# Reshaping a nanobody against a CheY-like chemotaxis protein

The target was a CheY-like chemotaxis protein from Roseomonas, possibly a single domain of it: MCDVLVVEDQAIVRMVLVDMLEDEGLAVREAATPEDALRFMEGPAGCSVLVTDIDLGVAGMDGFVVAARGRHHTPDLSVLFLSGRPSHFNGRSYSEKERTLIKPFRREELLTAVRALLSH

The starting binder was a nanobody of 117 residues: QVQLQESGGGLVQAGGSLRLSCKASGIDFLLHYMTWYRQAPGKERELVALINDGGTSRTVDSVKGRFTISRDNVQNTVYLEMNNLKPEDTAVYYCNAWEIFTWEQYWGQGTQVTVSS

Folding the sequences together gives this model.
Amino acid sequence: MCDVLVVEDQAIVRMVLVDMLEDEGLAVREAATPEDALRFMEGPAGCSVLVTDIDLGVAGMDGFVVAARGRHHTPDLSVLFLSGRPSHFNGRSYSEKERTLIKPFRREELLTAVRALLSH
Amino acid sequence: QVQLQESGGGLVQAGGSLRLSCKASGIDFLLHYMTWYRQAPGKERELVALINDGGTSRTVDSVKGRFTISRDNVQNTVYLEMNNLKPEDTAVYYCNAWEIFTWEQYWGQGTQVTVSS
Repeated sequence: MCDVLVVEDQAIVRMVLVDMLEDEGLAVREAATPEDALRFMEGPAGCSVLVTDIDLGVAGMDGFVVAARGRHHTPDLSVLFLSGRPSHFNGRSYSEKERTLIKPFRREELLTAVRALLSH
Repeated sequence: QVQLQESGGGLVQAGGSLRLSCKASGIDFLLHYMTWYRQAPGKERELVALINDGGTSRTVDSVKGRFTISRDNVQNTVYLEMNNLKPEDTAVYYCNAWEIFTWEQYWGQGTQVTVSS
């Protein structure tokens, strides 16, 4: 099964995120586009946690949209939102199944957030 | 002043091998992921392989089993061993350093690899 789906359009960031998570023994899948992420989440091999950048380079399909649509299929999906812009998170409240991280962040911050989401 | 200097590119026949090197200076090499990118004419630059600070490597599917990335932390050098080269591997190959705390990236100038049939 899958622990984490990483959605990130920048190849280096995506590969670094996958590297950090897999080194901790997590089963990780990746998607470069919101379309690929949604296609994966509609399939049978769902992941427990979605880790998604907010800006995915596709108009109308940001990380908030990906999470919302993913929850149509998996209502209890836990989500870690990533952004280089703190303003993406202004004016929003987050449930116990949601966390945010501002880029750049340390390996330990990523792992702490993901483990918390996996264990709740 | 950060410098990444690639070398080892050239012309090679299909099925042949090349080894690229990238010597880094002006960075704390042990605090960087090292990567190779390539850019074919008329195409966007694409990531090819990454090696983390601990020496674990990853490659993209199109070169898996043919390319191997490695690093020498004494010589501050990252390598790309390219085997069974194909004409579609023709590109300028760029070295990249990614600082693990700041996510700053540094780029080399590139080295040309040309694979003839």

Both chains are numbered sequentially, without an antibody numbering scheme. Every structure and outcome here was computed, and none was measured at the bench.

The target site combined a helical stretch, running from hydrophobic Ala11, Ile12, Val13, Met15 and Val16 to acidic Asp19, Glu22 and Asp23, with a loop spanning Lys103 to Arg106. The nanobody's CDR1, CDR2 and framework Leu47 met the helix, while CDR3 reached both helix and loop. Each design was made from the best one so far, called the parent, and compared with it.

## W103Y

The CDR3 change W103Y underperformed the starting design by a wide margin in silico. Binder Trp103 had rested against target Val13, Lys103, Pro104 and Phe105, bridging helix and loop, but with tyrosine the binder could not be placed reliably. The smaller, more polar ring probably could not replace the indole's broad surface.

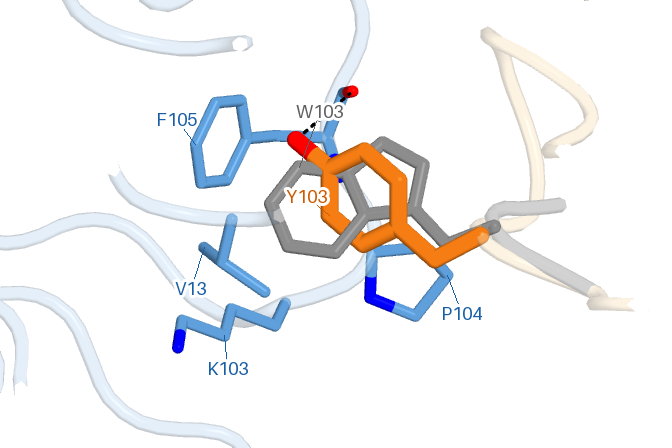
W103Y beside target Val13, Lys103, Pro104 and Phe105, with the old side chain in gray, the new one in orange and target residues in blue. Here and below, any dashes link polar atoms that lie close in one sampled model; the discussion ignores those that don't recur across predictions.

## T102S

With T102S, also in CDR3, the prediction was essentially level, and the parent stayed. Threonine and serine both only grazed target Pro104, so the lost methyl group apparently contributed little.

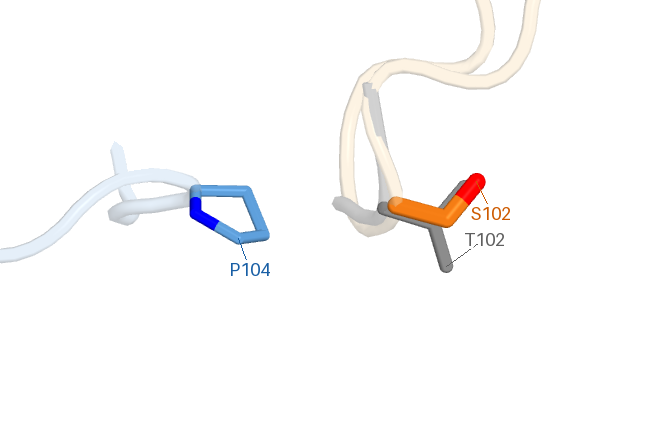
T102S next to target Pro104.

## L50F and N52Y

The CDR2 pair L50F and N52Y came out far behind in the prediction. Binder Leu50 had contacted target Met15, and binder Asn52 had hydrogen-bonded to target Asp19 and Asp23. The variant had no dependable binding geometry. Two aromatic rings may have crowded the helix, though neither can be blamed individually.

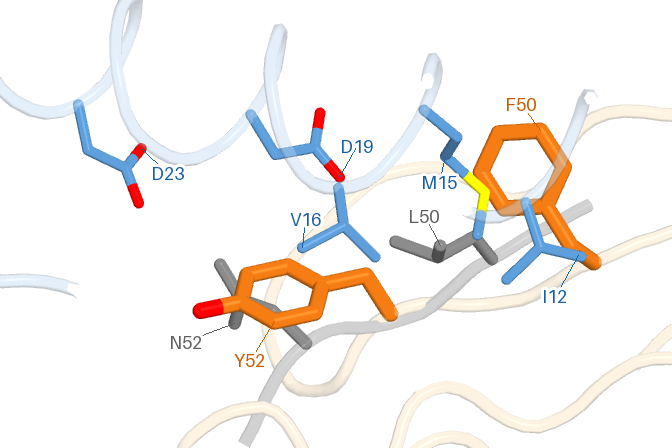
L50F and N52Y with target Ile12, Met15, Val16, Asp19 and Asp23.

## R58T and W103F

Combining R58T in CDR2 with W103F underperformed heavily in silico. Binder Arg58 had lain against target Met15 and formed salt bridges with Asp19 and Glu22. Threonine lacks that reach and charge, while phenylalanine shrank the ring facing the target loop. Either loss could explain why the modelled complex became uncertain.

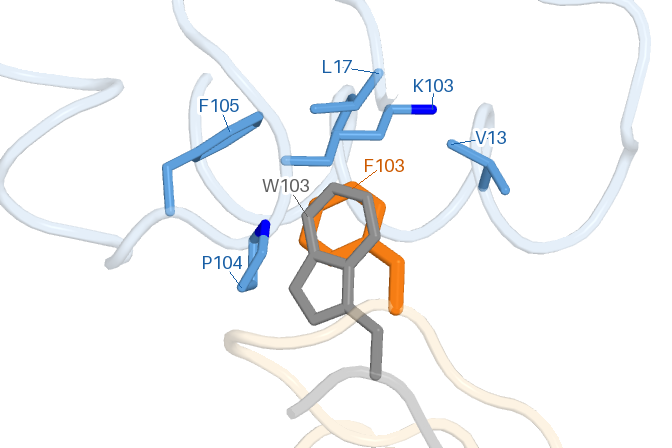
W103F among target Val13, Leu17, Lys103, Pro104 and Phe105.

## N52H and I100W

N52H, together with I100W in CDR3, fell far behind the parent in the prediction. Binder His52 only brushed target Asp19, without asparagine's hydrogen bonds. Binder Trp100 reached target Val16 and Met20, where isoleucine had made no consistent contact. Added hydrophobic contact thus did not ensure a better design, although the two effects cannot be separated.

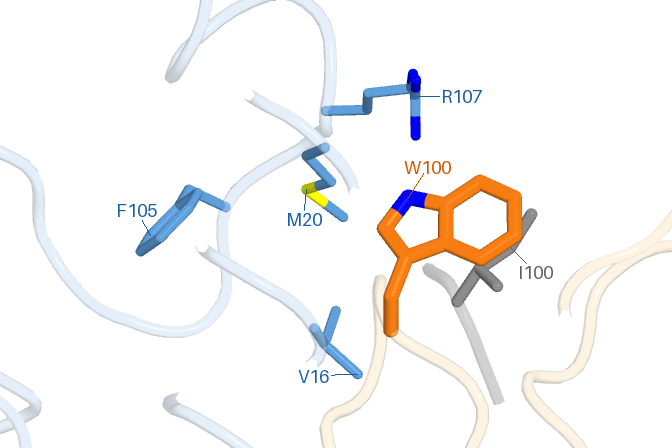
I100W near target Val16, Met20, Phe105 and Arg107.

## T35E and F101L

T35E in CDR1 and F101L in CDR3 together underperformed in silico. Binder residue 35 still touched target Ile12, but now brought a charge to a hydrophobic surface. Binder Phe101 had lain against target Arg106, whereas leucine only skimmed it and Pro104. Either the awkward charge or the looser contact could have been responsible.

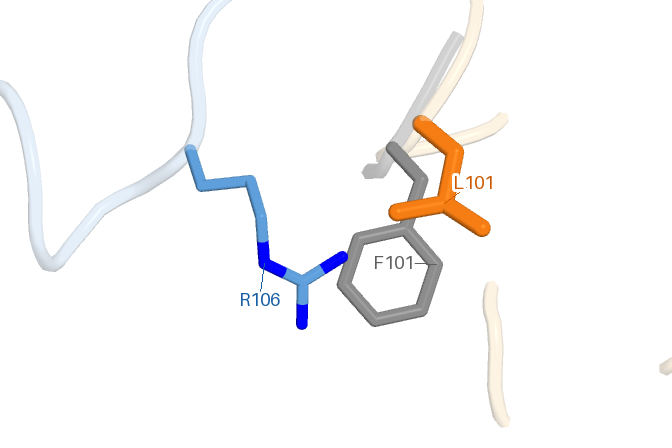
F101L beside target Arg106.

## W98F

The CDR3 change W98F outperformed the parent in silico and was carried forward. Binder Trp98 had contacted target Ile12, Val13 and Val16; phenylalanine kept Ile12 and Val16. A compact, wholly nonpolar ring may sit more comfortably on these branched side chains, since the gain came with no new contact.

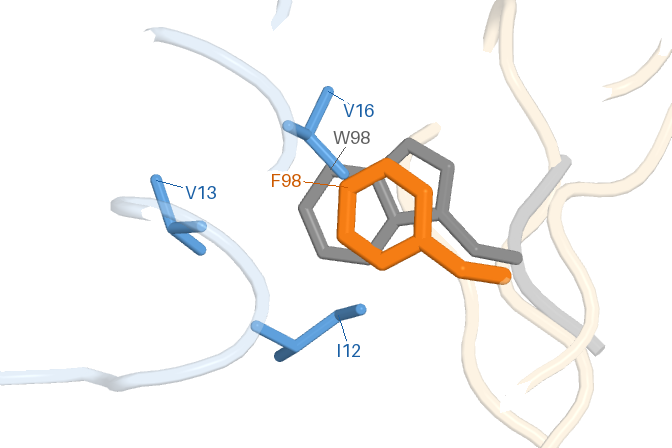
W98F against target Ile12, Val13 and Val16.

## F101D

F101D came out about even with the new parent in the prediction and was not kept. Binder Asp101 still contacted target Arg106 and added a hydrogen bond to the backbone of target Arg107, while binder Trp103 gained one to the backbone of target Phe105. These polar contacts may have offset the loss of the ring.

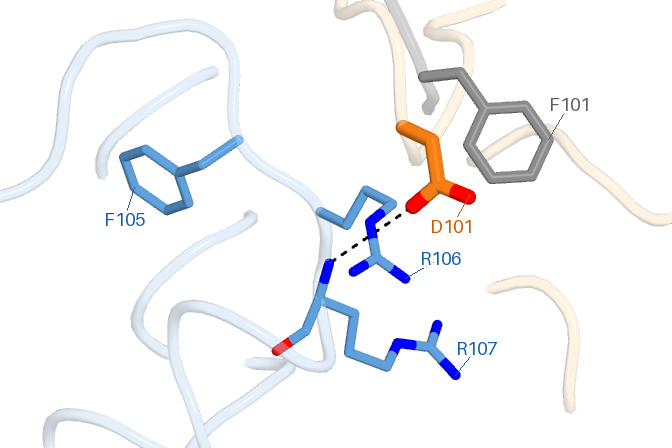
F101D with target Phe105, Arg106 and Arg107.

## D28I

In CDR1, D28I made no appreciable difference in silico, so the parent was retained. Neither side chain had a lasting contact with the target, which fits the indifference to losing a charge.

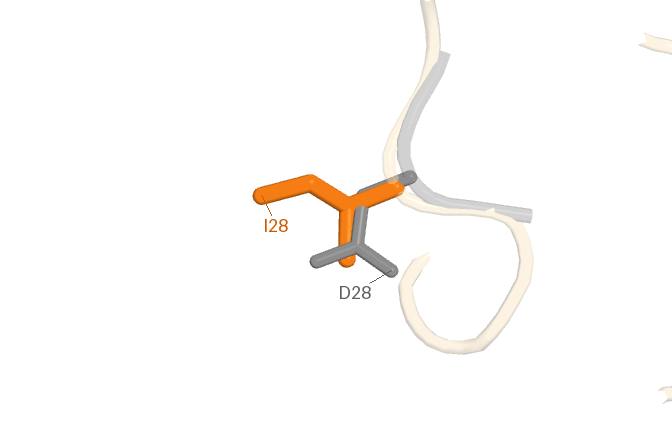
D28I, with no target residue near enough to draw.

## R58E and W103F

Pairing R58E with W103F left the design far behind in the prediction. No trustworthy arrangement of the two chains emerged. Binder Glu58 would have faced target Asp19 and Glu22 with a like charge, and the indole at binder position 103 was again missing. Both are plausible causes.

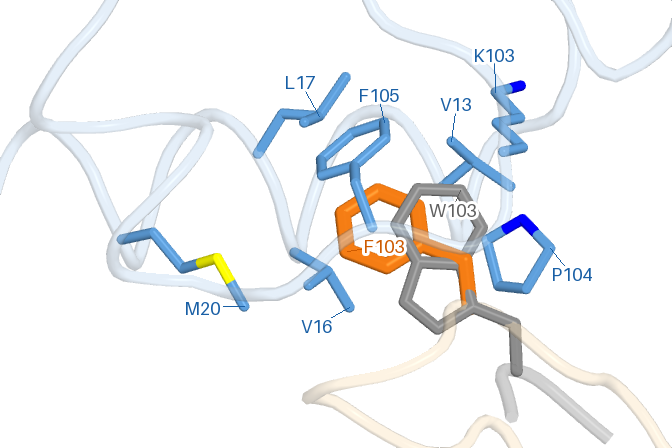
W103F surrounded by target Val13, Val16, Leu17, Met20, Lys103, Pro104 and Phe105.

## R58Y

R58Y alone performed on a par with the parent in silico and was not adopted. Binder Tyr58 kept the contact with target Met15 but gave up both salt bridges. Binder Leu47 also lost target Ile12, and binder Leu50 lost Met15. The salt bridges therefore seemed dispensable, at least with a ring covering the methionine, and this makes W103F the stronger suspect in the R58T pair.

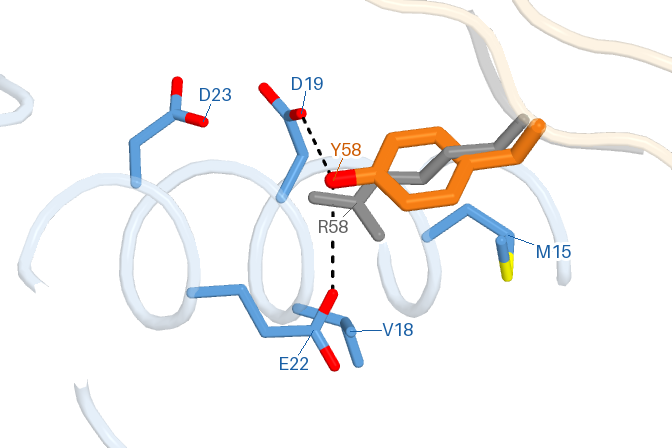
R58Y alongside target Met15, Val18, Asp19, Glu22 and Asp23.

## T35Y

The prediction put T35Y behind the parent. Binder Tyr35 kept threonine's contact with target Ile12 and hydrogen-bonded to its backbone, and binder Tyr37, Gln105 and Trp107 also reached Ile12. However, binder Leu47 lost target Ala11 and Ile12, and binder Asn52 no longer sat snugly against Asp19. The larger side chain seems to have shifted the binder into a poorer fit.

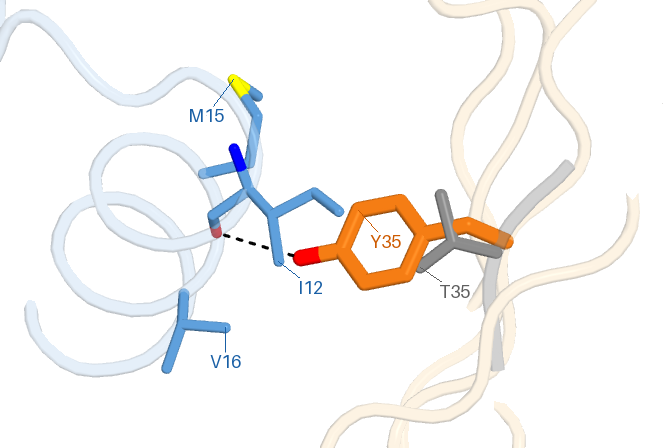
T35Y with target Ile12, Met15 and Val16.

## L50P

L50P roughly matched the parent in silico and did not replace it. Like leucine, binder Pro50 contacted target Met15. Binder Tyr33 gained target Ile12 and binder Phe98 gained Val13, while binder Leu47 lost Ile12 and binder Asn52 and Arg58 eased away from Asp19. These small exchanges apparently balanced out.

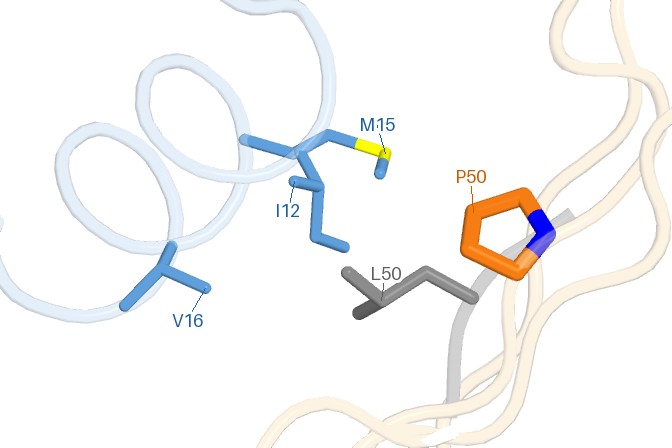
L50P near target Ile12, Met15 and Val16.

## N52H and F98V

Together, N52H and F98V underperformed severely in silico. In the parent, binder Asn52 hydrogen-bonded to target Asp19 and binder Phe98 covered target Ile12 and Val16; the variant's placement was too uncertain to read. Valine may be too short to cover that patch, but histidine had also appeared in an earlier losing pair.

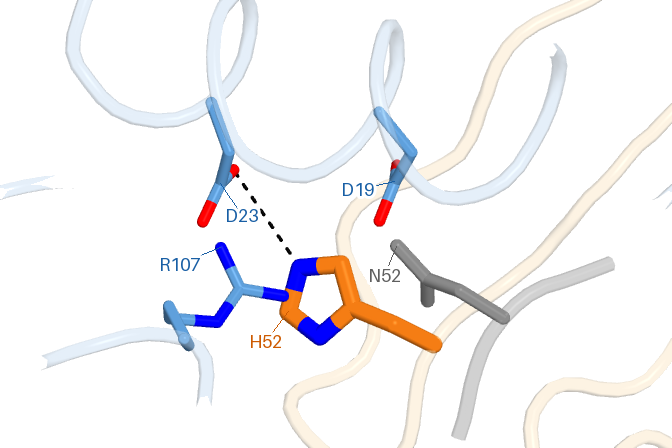
N52H with target Asp19, Asp23 and Arg107.

## D53G and E99H

D53G in CDR2 and E99H in CDR3 came out ahead in the prediction, and both were carried forward. Neither position contacted the target consistently before or after, so contacts do not explain the gain. Removing two negative charges may have suited the acidic helix, or the loops may have settled differently. Neither change was tested alone.

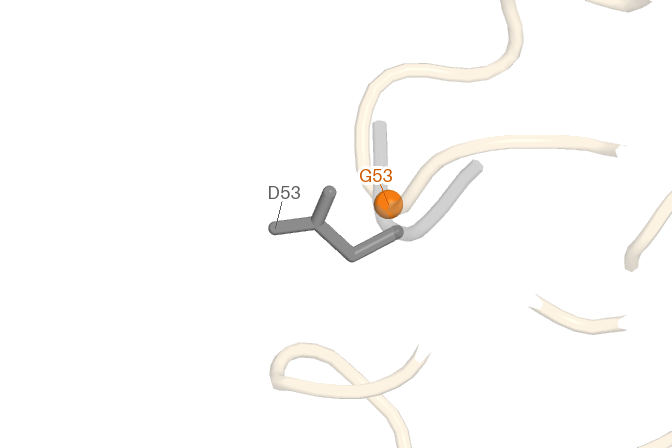
D53G, with no target residue close enough to show.

## F98Y and F101M

Against this new parent, F98Y with F101M underperformed by a large margin in silico. Binder residue 98 still met target Ile12 and Val16, and binder residue 101 still met target Arg106, so the contacts offer no explanation. A hydroxyl on the hydrophobic patch or a floppier side chain beside the arginine might have been costly.

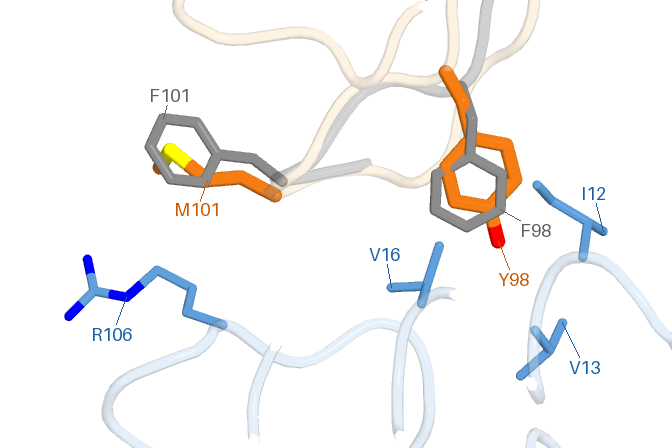
F98Y and F101M with target Ile12, Val13, Val16 and Arg106.

## L50E and R58F

The combination of L50E and R58F came out far behind in the prediction. In this parent, binder Leu50 lightly touched target Ile12, Met15 and Val16, while binder Arg58 contacted Met15 and Val18 and formed salt bridges with Asp19 and Glu22. The variant could not be positioned with confidence. Since tyrosine had been tolerated at 58, a glutamate facing hydrophobic residues near an acidic patch is the likelier cause, though it was not isolated.

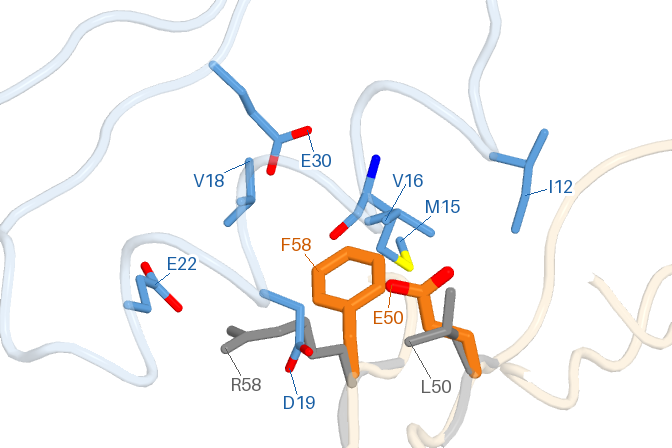
R58F and L50E laid onto the parent's pose, with target Ile12, Met15, Val16, Val18, Asp19, Glu22 and Glu30.

## The resulting design

The best design carried W98F, D53G and E99H: QVQLQESGGGLVQAGGSLRLSCKASGIDFLLHYMTWYRQAPGKERELVALINGGGTSRTVDSVKGRFTISRDNVQNTVYLEMNNLKPEDTAVYYCNAFHIFTWEQYWGQGTQVTVSS

It far outperformed the starting nanobody in silico, and its interface was predicted with confidence.

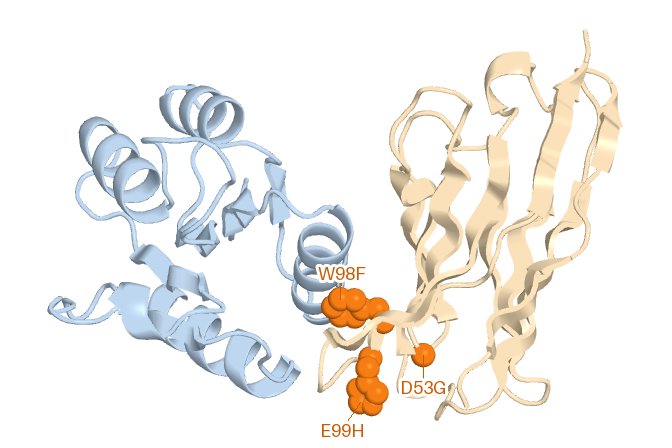
The whole final complex, with the target in pale blue, the binder in pale orange and side chains that differ from the start as orange spheres.

## What this target wants from a binder

The predictions favor tryptophan at binder position 103, spanning target Val13 and Lys103 to Phe105, and phenylalanine at 98, over target Ile12 and Val16. Binder Leu47 and Tyr33 completed the cover of the helix, with Tyr33 also hydrogen-bonding to target Asp19, though neither was varied. Binder Asn52 supplied another hydrogen bond to Asp19, and every design replacing it lost, always alongside another change.

There was more freedom at binder position 58, where arginine or tyrosine lay against target Met15, at 50, which took leucine or proline, and at 101, where phenylalanine or aspartate met target Arg106. Away from direct contact, the predictions favor glycine at 53 and histidine at 99 as a pair.

They argue against a smaller ring at binder position 103 and bulk at 35. More tentatively, because the evidence came from paired changes, they argue against valine or tyrosine at 98 and glutamate at 35, 50 or 58, facing the hydrophobic and acidic helix.